# Nanobody substitutions against a DUF5050 domain-containing protein

The target is a DUF5050 domain-containing protein, or possibly one domain of it. Its site consists of strands rich in tyrosine and leucine, bordered by loops carrying lysine, arginine, methionine and glycine.

Target sequence: MAEVVANTGVSKDSGYLYYLGKDGNVWRTKMARGGKKTGGGPEMVASAGVTREDGFLYYIDKGGNVARSPMARGRK

Starting nanobody: EVQLVESGGGLVQPGRSLTLSCAASGFTVGLFITGWYRQAPGKQRELVAAIFVDDTVYADSVKGRFTISRDNAKNSIYLQMNSLRPEDTALYYCAAFDTQTDRDYWGQGTQVTVSS

Predicted complex (target, then binder):
Amino acid sequence: MAEVVANTGVSKDSGYLYYLGKDGNVWRTKMARGGKKTGGGPEMVASAGVTREDGFLYYIDKGGNVARSPMARGRK
Amino acid sequence: EVQLVESGGGLVQPGRSLTLSCAASGFTVGLFITGWYRQAPGKQRELVAAIFVDDTVYADSVKGRFTISRDNAKNSIYLQMNSLRPEDTALYYCAAFDTQTDRDYWGQGTQVTVSS
Repeated sequence: MAEVVANTGVSKDSGYLYYLGKDGNVWRTKMARGGKKTGGGPEMVASAGVTREDGFLYYIDKGGNVARSPMARGRK
Repeated sequence: EVQLVESGGGLVQPGRSLTLSCAASGFTVGLFITGWYRQAPGKQRELVAAIFVDDTVYADSVKGRFTISRDNAKNSIYLQMNSLRPEDTALYYCAAFDTQTDRDYWGQGTQVTVSS
């Protein structure tokens, strides 16, 4: 069971993983360490202003918004 | 203490399949970005595949042949490698990235050798 906690305007590009960074903003990464092509490390792609709460997994949903799910199981 | 332990490597013929496993301890695998890297002799370590929540990424050289998956009940990730080629020969590492702290963690690696 997931809930959106911030709308961001992000459109996800394939080939990147998107995540909520420790600064509360949306980041993306190719995790292309060891390669030398463009797009080295993570980059911030949107401000979100989210403060994490314990007990939740925070992620970026298909719509590009910050969402969260409880880490407790039993709903699966 | 975070640990990642790879298994499933070996010697296989070209065109065959192999499944790598990575058992995680000290963290819940679904909470981190997790994935597989490989390093061939004399080359830099390169991403093979990574997974977080419902998102995956793959290196171009393995798209359509390799599949990453996660089993939260076993706290493990897997790499299904199909249609193996000699250029897939490498030491394969399991890795994890904690998005809350920016720390990464690495296993010791499992050798995959694709040869006749």

All structures and binding effects here are computed, so experiments might show something different. Residues are numbered sequentially along each chain, without an antibody scheme. Each design makes one substitution in the binder and is compared with the parent sequence, the best design up to that point.

## Ile33Leu

What happens when leucine replaces Ile33, a CDR1 residue resting against target Tyr19 and Met31?

Predicted binding is about the same, and Ile33 stays. Leucine meets target Leu17 instead, so one hydrophobic contact may simply be compensating for others.

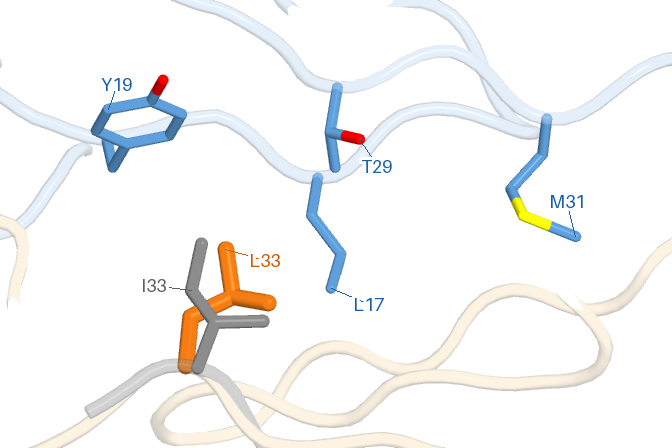
Ile33Leu, with the old side chain gray, the new one orange, and target Leu17, Tyr19, Thr29 and Met31 blue. Dashes in these pictures mark polar contacts in a single prediction; only those that persist from model to model count as bonds in the text.

## Asp55Leu

Asp55 in CDR2 forms a salt bridge with target Lys12. How does leucine fare there?

The modelled interaction gets weaker, and the substitution is dropped. The variant has no reliable placement on the target, but removing the charge without supplying another polar group is a plausible cost.

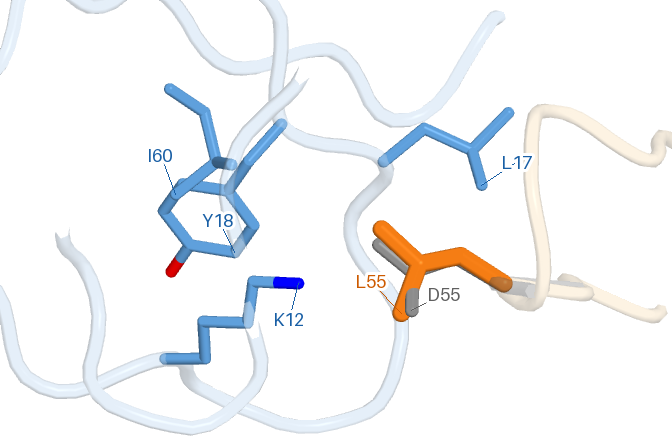
Asp55Leu, overlaid on the parent's pose, with target Lys12, Leu17, Tyr18 and Ile60.

## Thr101Ile

Does it matter if Thr101 in CDR3, which only grazes target Lys22, becomes isoleucine?

Predicted binding hardly changes, so the parent sequence stands. Isoleucine also just brushes that lysine, although binder Asp102 now lies against it. Position 101 seems too peripheral for this exchange to count.

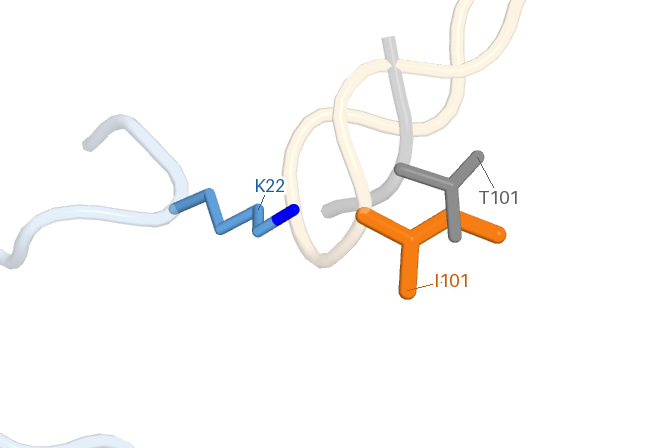
Thr101Ile beside target Lys22.

## Asp55Tyr

What if Asp55, the partner of target Lys12, becomes tyrosine?

This is predicted to weaken binding greatly, and Asp55 remains. No dependable bound arrangement emerges. Tyrosine cannot form the salt bridge, and its rigid ring may be hard to accommodate.

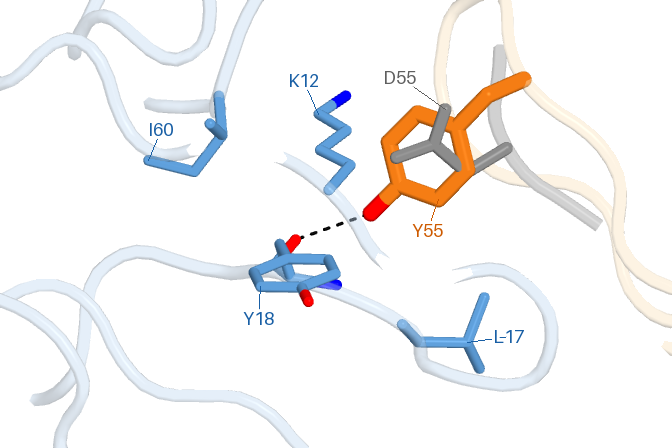
Asp55Tyr with target Lys12, Leu17, Tyr18 and Ile60.

## Phe52Arg

Phe52 in CDR2 lies against target Tyr19 and Leu57. What does arginine do in its place?

The modelled interaction holds roughly steady, and Phe52 is retained. The arginine contacts target Leu17 and hydrogen bonds to the backbone of target Tyr58, which may offset the lost aromatic packing.

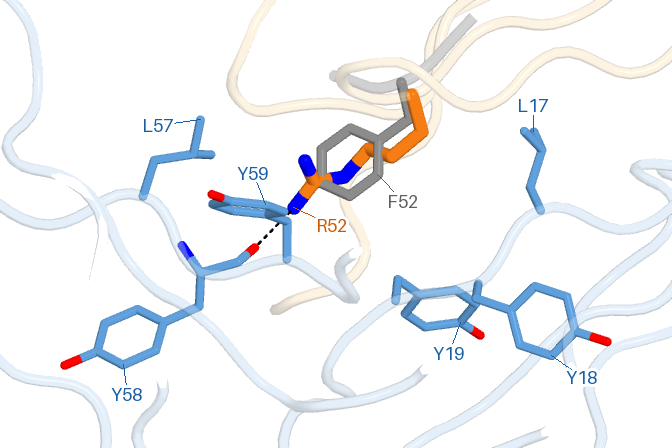
Phe52Arg among target Leu17, Tyr19, Leu57 and Tyr58.

## Phe97Leu

How does leucine compare with Phe97, a CDR3 residue touching target Tyr19?

Predicted binding is similar, and the parent sequence is unchanged. Leucine scarcely reaches the tyrosine, suggesting that this particular ring contact contributes little.

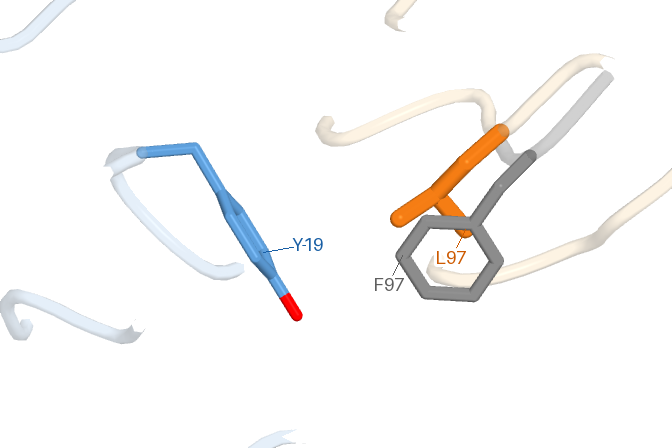
Phe97Leu next to target Tyr19.

## Asp55Gln

What follows when glutamine replaces Asp55, with its salt bridge to target Lys12?

The substitution is predicted to strengthen binding and enters the parent sequence. Gln55 lies against target Leu17 and Tyr18 and hydrogen bonds to the Tyr18 backbone. Elsewhere, binder Tyr37 gains contact with target Arg33, and binder Asp102 with target Lys22. Glutamine is one carbon longer than aspartate, which probably lets its amide reach the strand while the rest of the side chain packs.

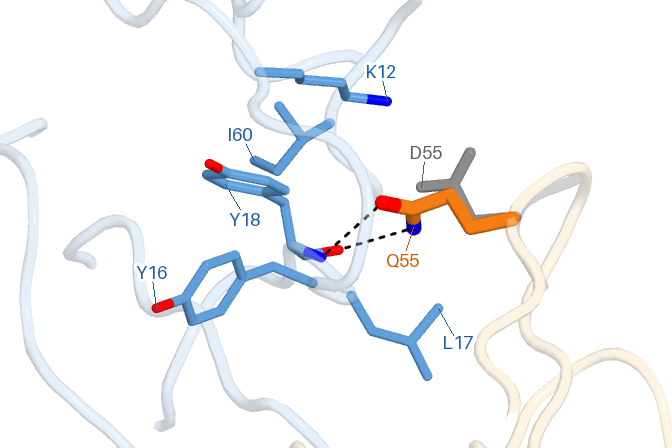
Asp55Gln with target Lys12, Tyr16, Leu17 and Tyr18.

## Phe32Arg

Phe32 in CDR1 has no consistent contact with the target. What is the effect of arginine here?

Predicted binding is stronger, and Arg32 is carried forward alongside Gln55. It hydrogen bonds to the backbone of target Lys76, and binder Thr28 gains a backbone-to-backbone bond with the same residue. A long hydrogen bond donor appears to help secure the end of the target chain.

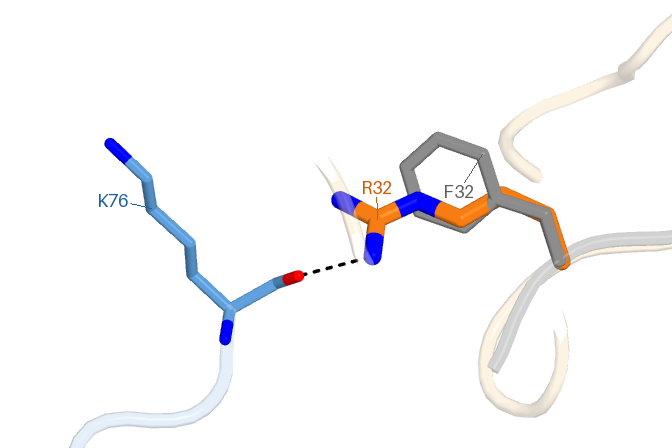
Phe32Arg near target Lys76.

## Thr99Ile

Thr99 in CDR3 touches target Tyr19, hydrogen bonds to target Arg52 and shares a backbone hydrogen bond with target Lys22. What does isoleucine change?

The modelled interaction gets stronger, and Ile99 joins the parent sequence. Of those contacts, it keeps only Tyr19, which binder Ile33 now leaves. Binder Tyr37 and Phe97 come against target Gly34, while binder Gln44 hydrogen bonds to target Arg33. A nonpolar side chain probably suits the tyrosine ring better, and closer engagement of the target loop may also contribute.

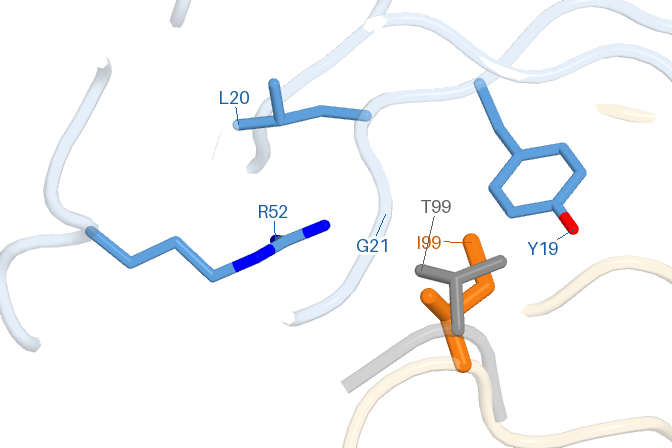
Thr99Ile with target Tyr19, Leu20, Gly21 and Arg52.

## Ile99Asn

And if Ile99, resting on target Tyr19, becomes asparagine?

Predicted binding is far weaker, so Ile99 stays. Asparagine still touches the tyrosine and adds a hydrogen bond to the backbone of target Leu20, but the recently gained contacts with target Arg33 and Gly34 disappear. As with threonine, hydrogen bonding here may not repay the cost of taking a polar group out of water.

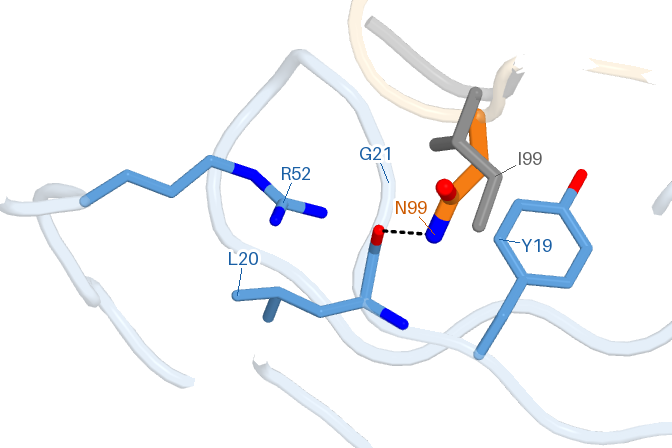
Ile99Asn with target Tyr19, Leu20, Gly21 and Arg52.

## Phe52Met

Binder Phe52 now spans target Leu17, Tyr19 and Leu57. How does methionine behave there?

It is predicted to diminish binding sharply and is not kept. Methionine retains only the tyrosine contact, and the binder shifts on the target. Phenylalanine and arginine both end in a broad, flat group, which may be what bridges these strands, although arginine is tested only in an earlier parent sequence.

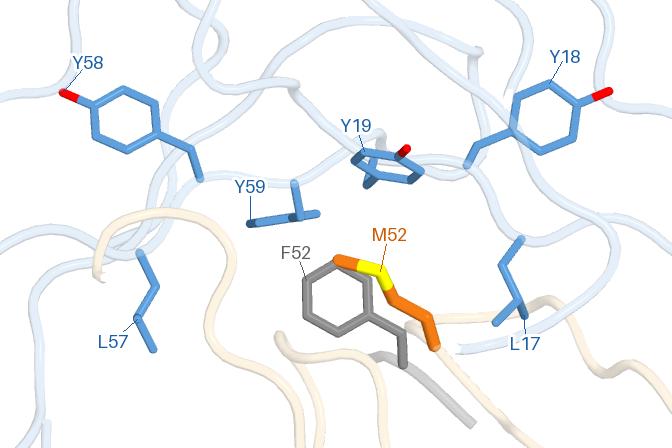
Phe52Met among target Leu17, Tyr19, Leu57 and Tyr59.

## Phe97Met

In the current parent sequence, Phe97 sits against target Met31, Gly34 and Gly35. What comes of changing it to methionine?

The modelled interaction gets weaker, and Phe97 remains. Methionine contacts target Arg33 instead, and that arginine gains a salt bridge to binder Asp104 but loses its bond to binder Gln44. A flat ring probably suits the exposed glycine backbone. Leucine's neutral result comes from a parent in which the ring lacks these loop contacts.

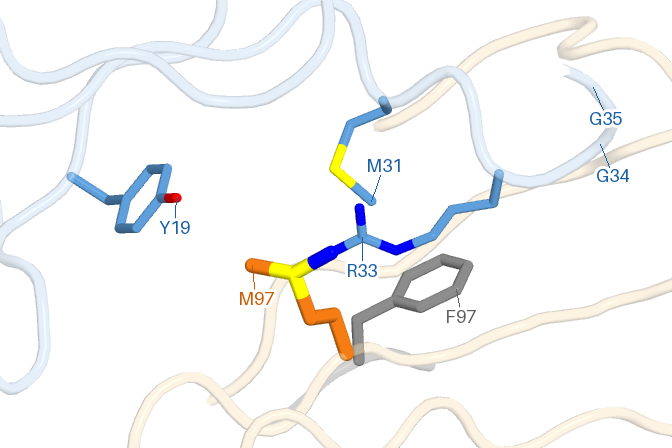
Phe97Met with target Met31, Arg33, Gly34 and Gly35.

## Gln55Met

Binder Gln55 touches target Leu17 and Tyr18 and bonds to the latter's backbone. What happens with methionine, which is similar in length?

Predicted binding becomes much weaker, and Gln55 is retained. The variant's position on the target is uncertain. Taken with leucine and tyrosine, this suggests that the position needs a modestly sized polar side chain, since length alone is not enough.

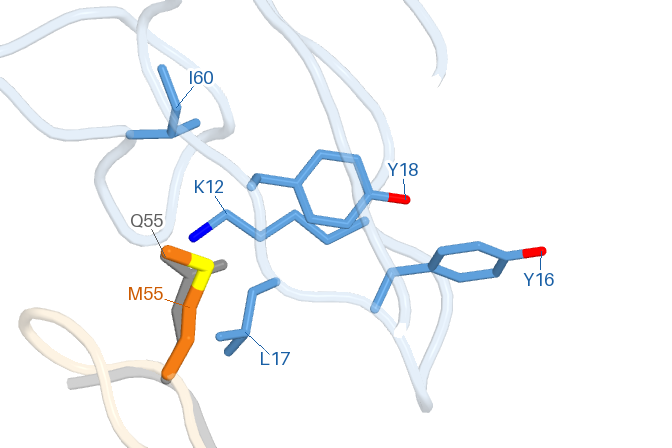
Gln55Met, overlaid on the parent's pose, with target Lys12, Tyr16, Leu17 and Tyr18.

## Gly30Asn

Gly30 in CDR1 makes only glancing contact with target Leu57. How does the design respond to asparagine?

The substitution is predicted to weaken binding substantially, so glycine stays. Asparagine merely skims target Leu57 and Arg75, while binder Phe52 loses that leucine and some contacts with target Arg33 and Gly34 lapse. Glycine may permit a loop shape that a side chain disturbs.

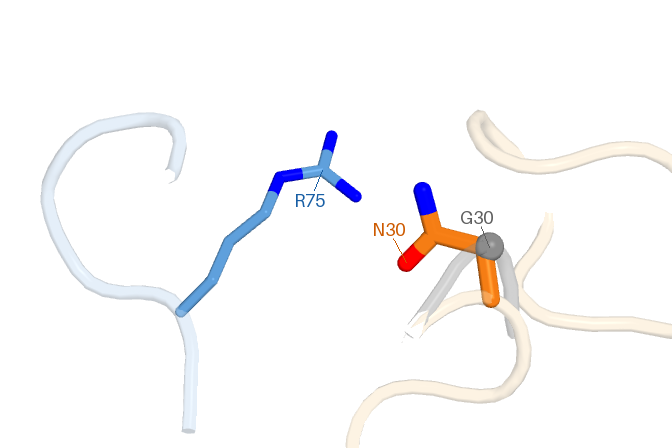
Gly30Asn near target Arg75.

## Phe27Trp

What does tryptophan do in place of Phe27, a CDR1 residue that hardly reaches target Lys76?

The modelled interaction gets far weaker, and the substitution is discarded. Tryptophan's own contact is equally marginal and does not explain this. Binder Ile33 and Tyr37 lose interactions with target Met31, so the larger ring may act indirectly by reshaping CDR1.

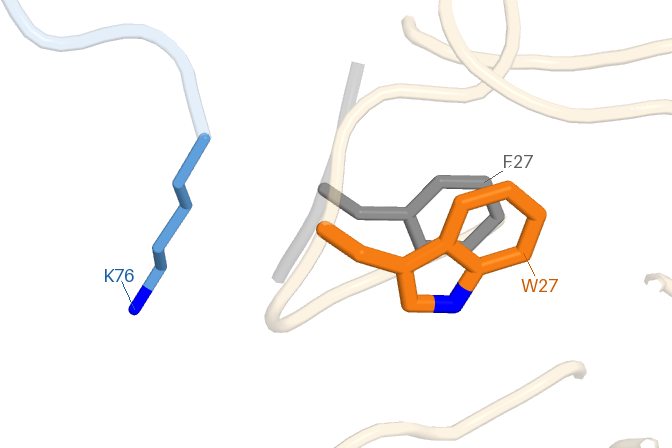
Phe27Trp near target Lys76.

## Val53Tyr

Val53 in CDR2 leans on target Tyr59. What results from putting tyrosine there?

Predicted binding is much weaker, leaving Val53 in place. The new ring touches both target Leu57 and Tyr59, but binder Tyr37 and Gln44 lose contacts around target Arg33 and Gly34. Extra bulk at one patch may compromise the fit at another.

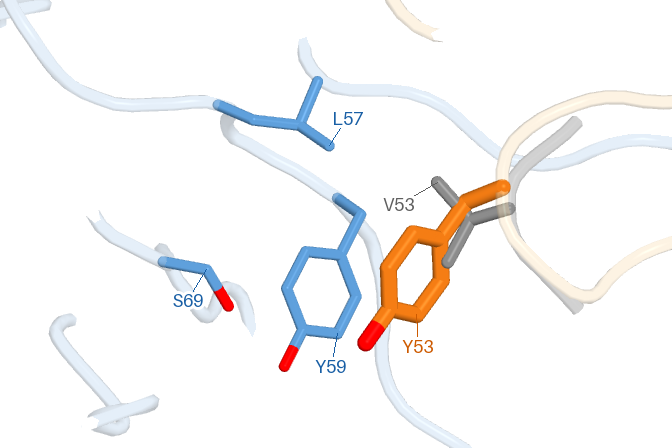
Val53Tyr with target Leu57, Tyr59 and Ser69.

## Arg32Tyr

How does tyrosine compare with binder Arg32, which bonds to the backbone of target Lys76?

It is predicted to diminish binding greatly, and Arg32 stays. There is no trustworthy pose to inspect. Like the original phenylalanine, tyrosine lacks arginine's charge and flexible reach, which may be needed here.

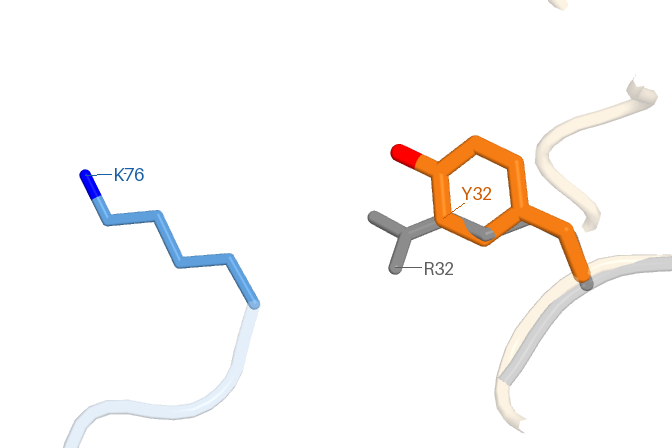
Arg32Tyr, overlaid on the parent's pose, with target Lys76.

## Phe52Ile

What if isoleucine replaces Phe52 against target Leu17, Tyr19 and Leu57?

The modelled interaction gets much weaker, and Phe52 remains. The variant cannot be placed with confidence. A short, branched side chain probably fails to span the strands, and together with methionine it suggests that hydrophobicity alone is insufficient.

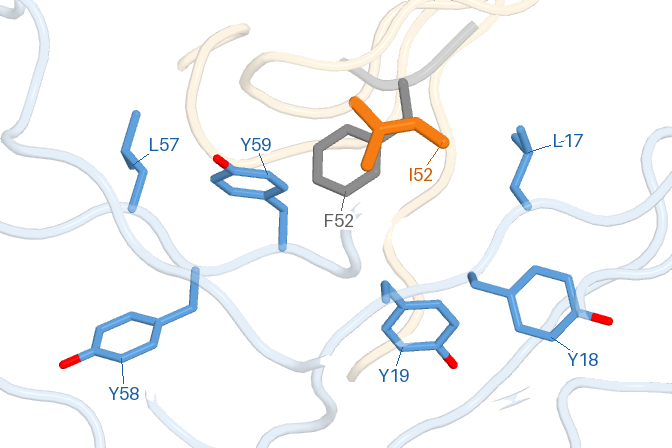
Phe52Ile among target Leu17, Tyr19, Leu57 and Tyr59.

## Phe32Arg + Asp55Gln + Thr99Ile

The best design overall carries these three substitutions. Its predicted binding is far stronger than that of the starting nanobody, and its interface is modelled with confidence.

Final sequence: EVQLVESGGGLVQPGRSLTLSCAASGFTVGLRITGWYRQAPGKQRELVAAIFVDQTVYADSVKGRFTISRDNAKNSIYLQMNSLRPEDTALYYCAAFDIQTDRDYWGQGTQVTVSS

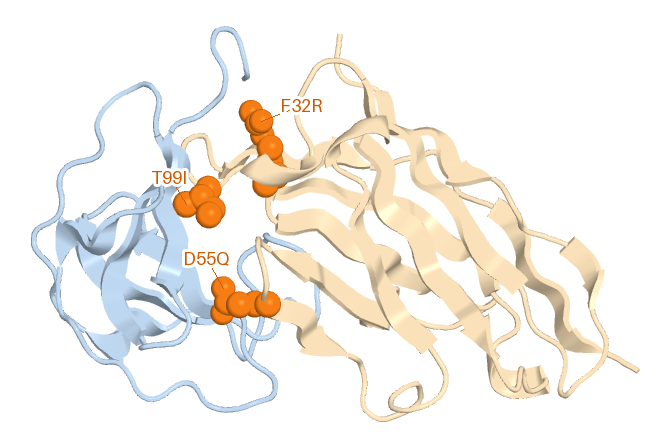
The whole final complex, with the target pale blue, the binder pale orange, and the side chains from Phe32Arg + Asp55Gln + Thr99Ile as orange spheres.

## What does this target want from a binder?

Over the target's strands, the predictions favor well-fitted, mostly nonpolar side chains: a broad one at binder position 52 across target Leu17, Tyr19 and Leu57, isoleucine at 99 against target Tyr19, and compact valine at 53 against target Tyr59. They favor polar groups that reach the target backbone at two positions, with binder Gln55 bonding to Tyr18 and binder Arg32 to Lys76.

The target loop from Met31 to Gly35 is held by the binder's aromatic Phe97 and by framework residues including Tyr37, Gln44 and Leu47. Several designs with weaker predicted binding lose contacts here, even when the substitution lies elsewhere.

The predictions argue against hydrophobic or aromatic residues at binder position 55, aromatics at 32, polar residues at 99, methionine or isoleucine at 52, methionine at 97, and added bulk at 27, 30 or 53. A new local contact appears to help only when the rest of the interface still fits.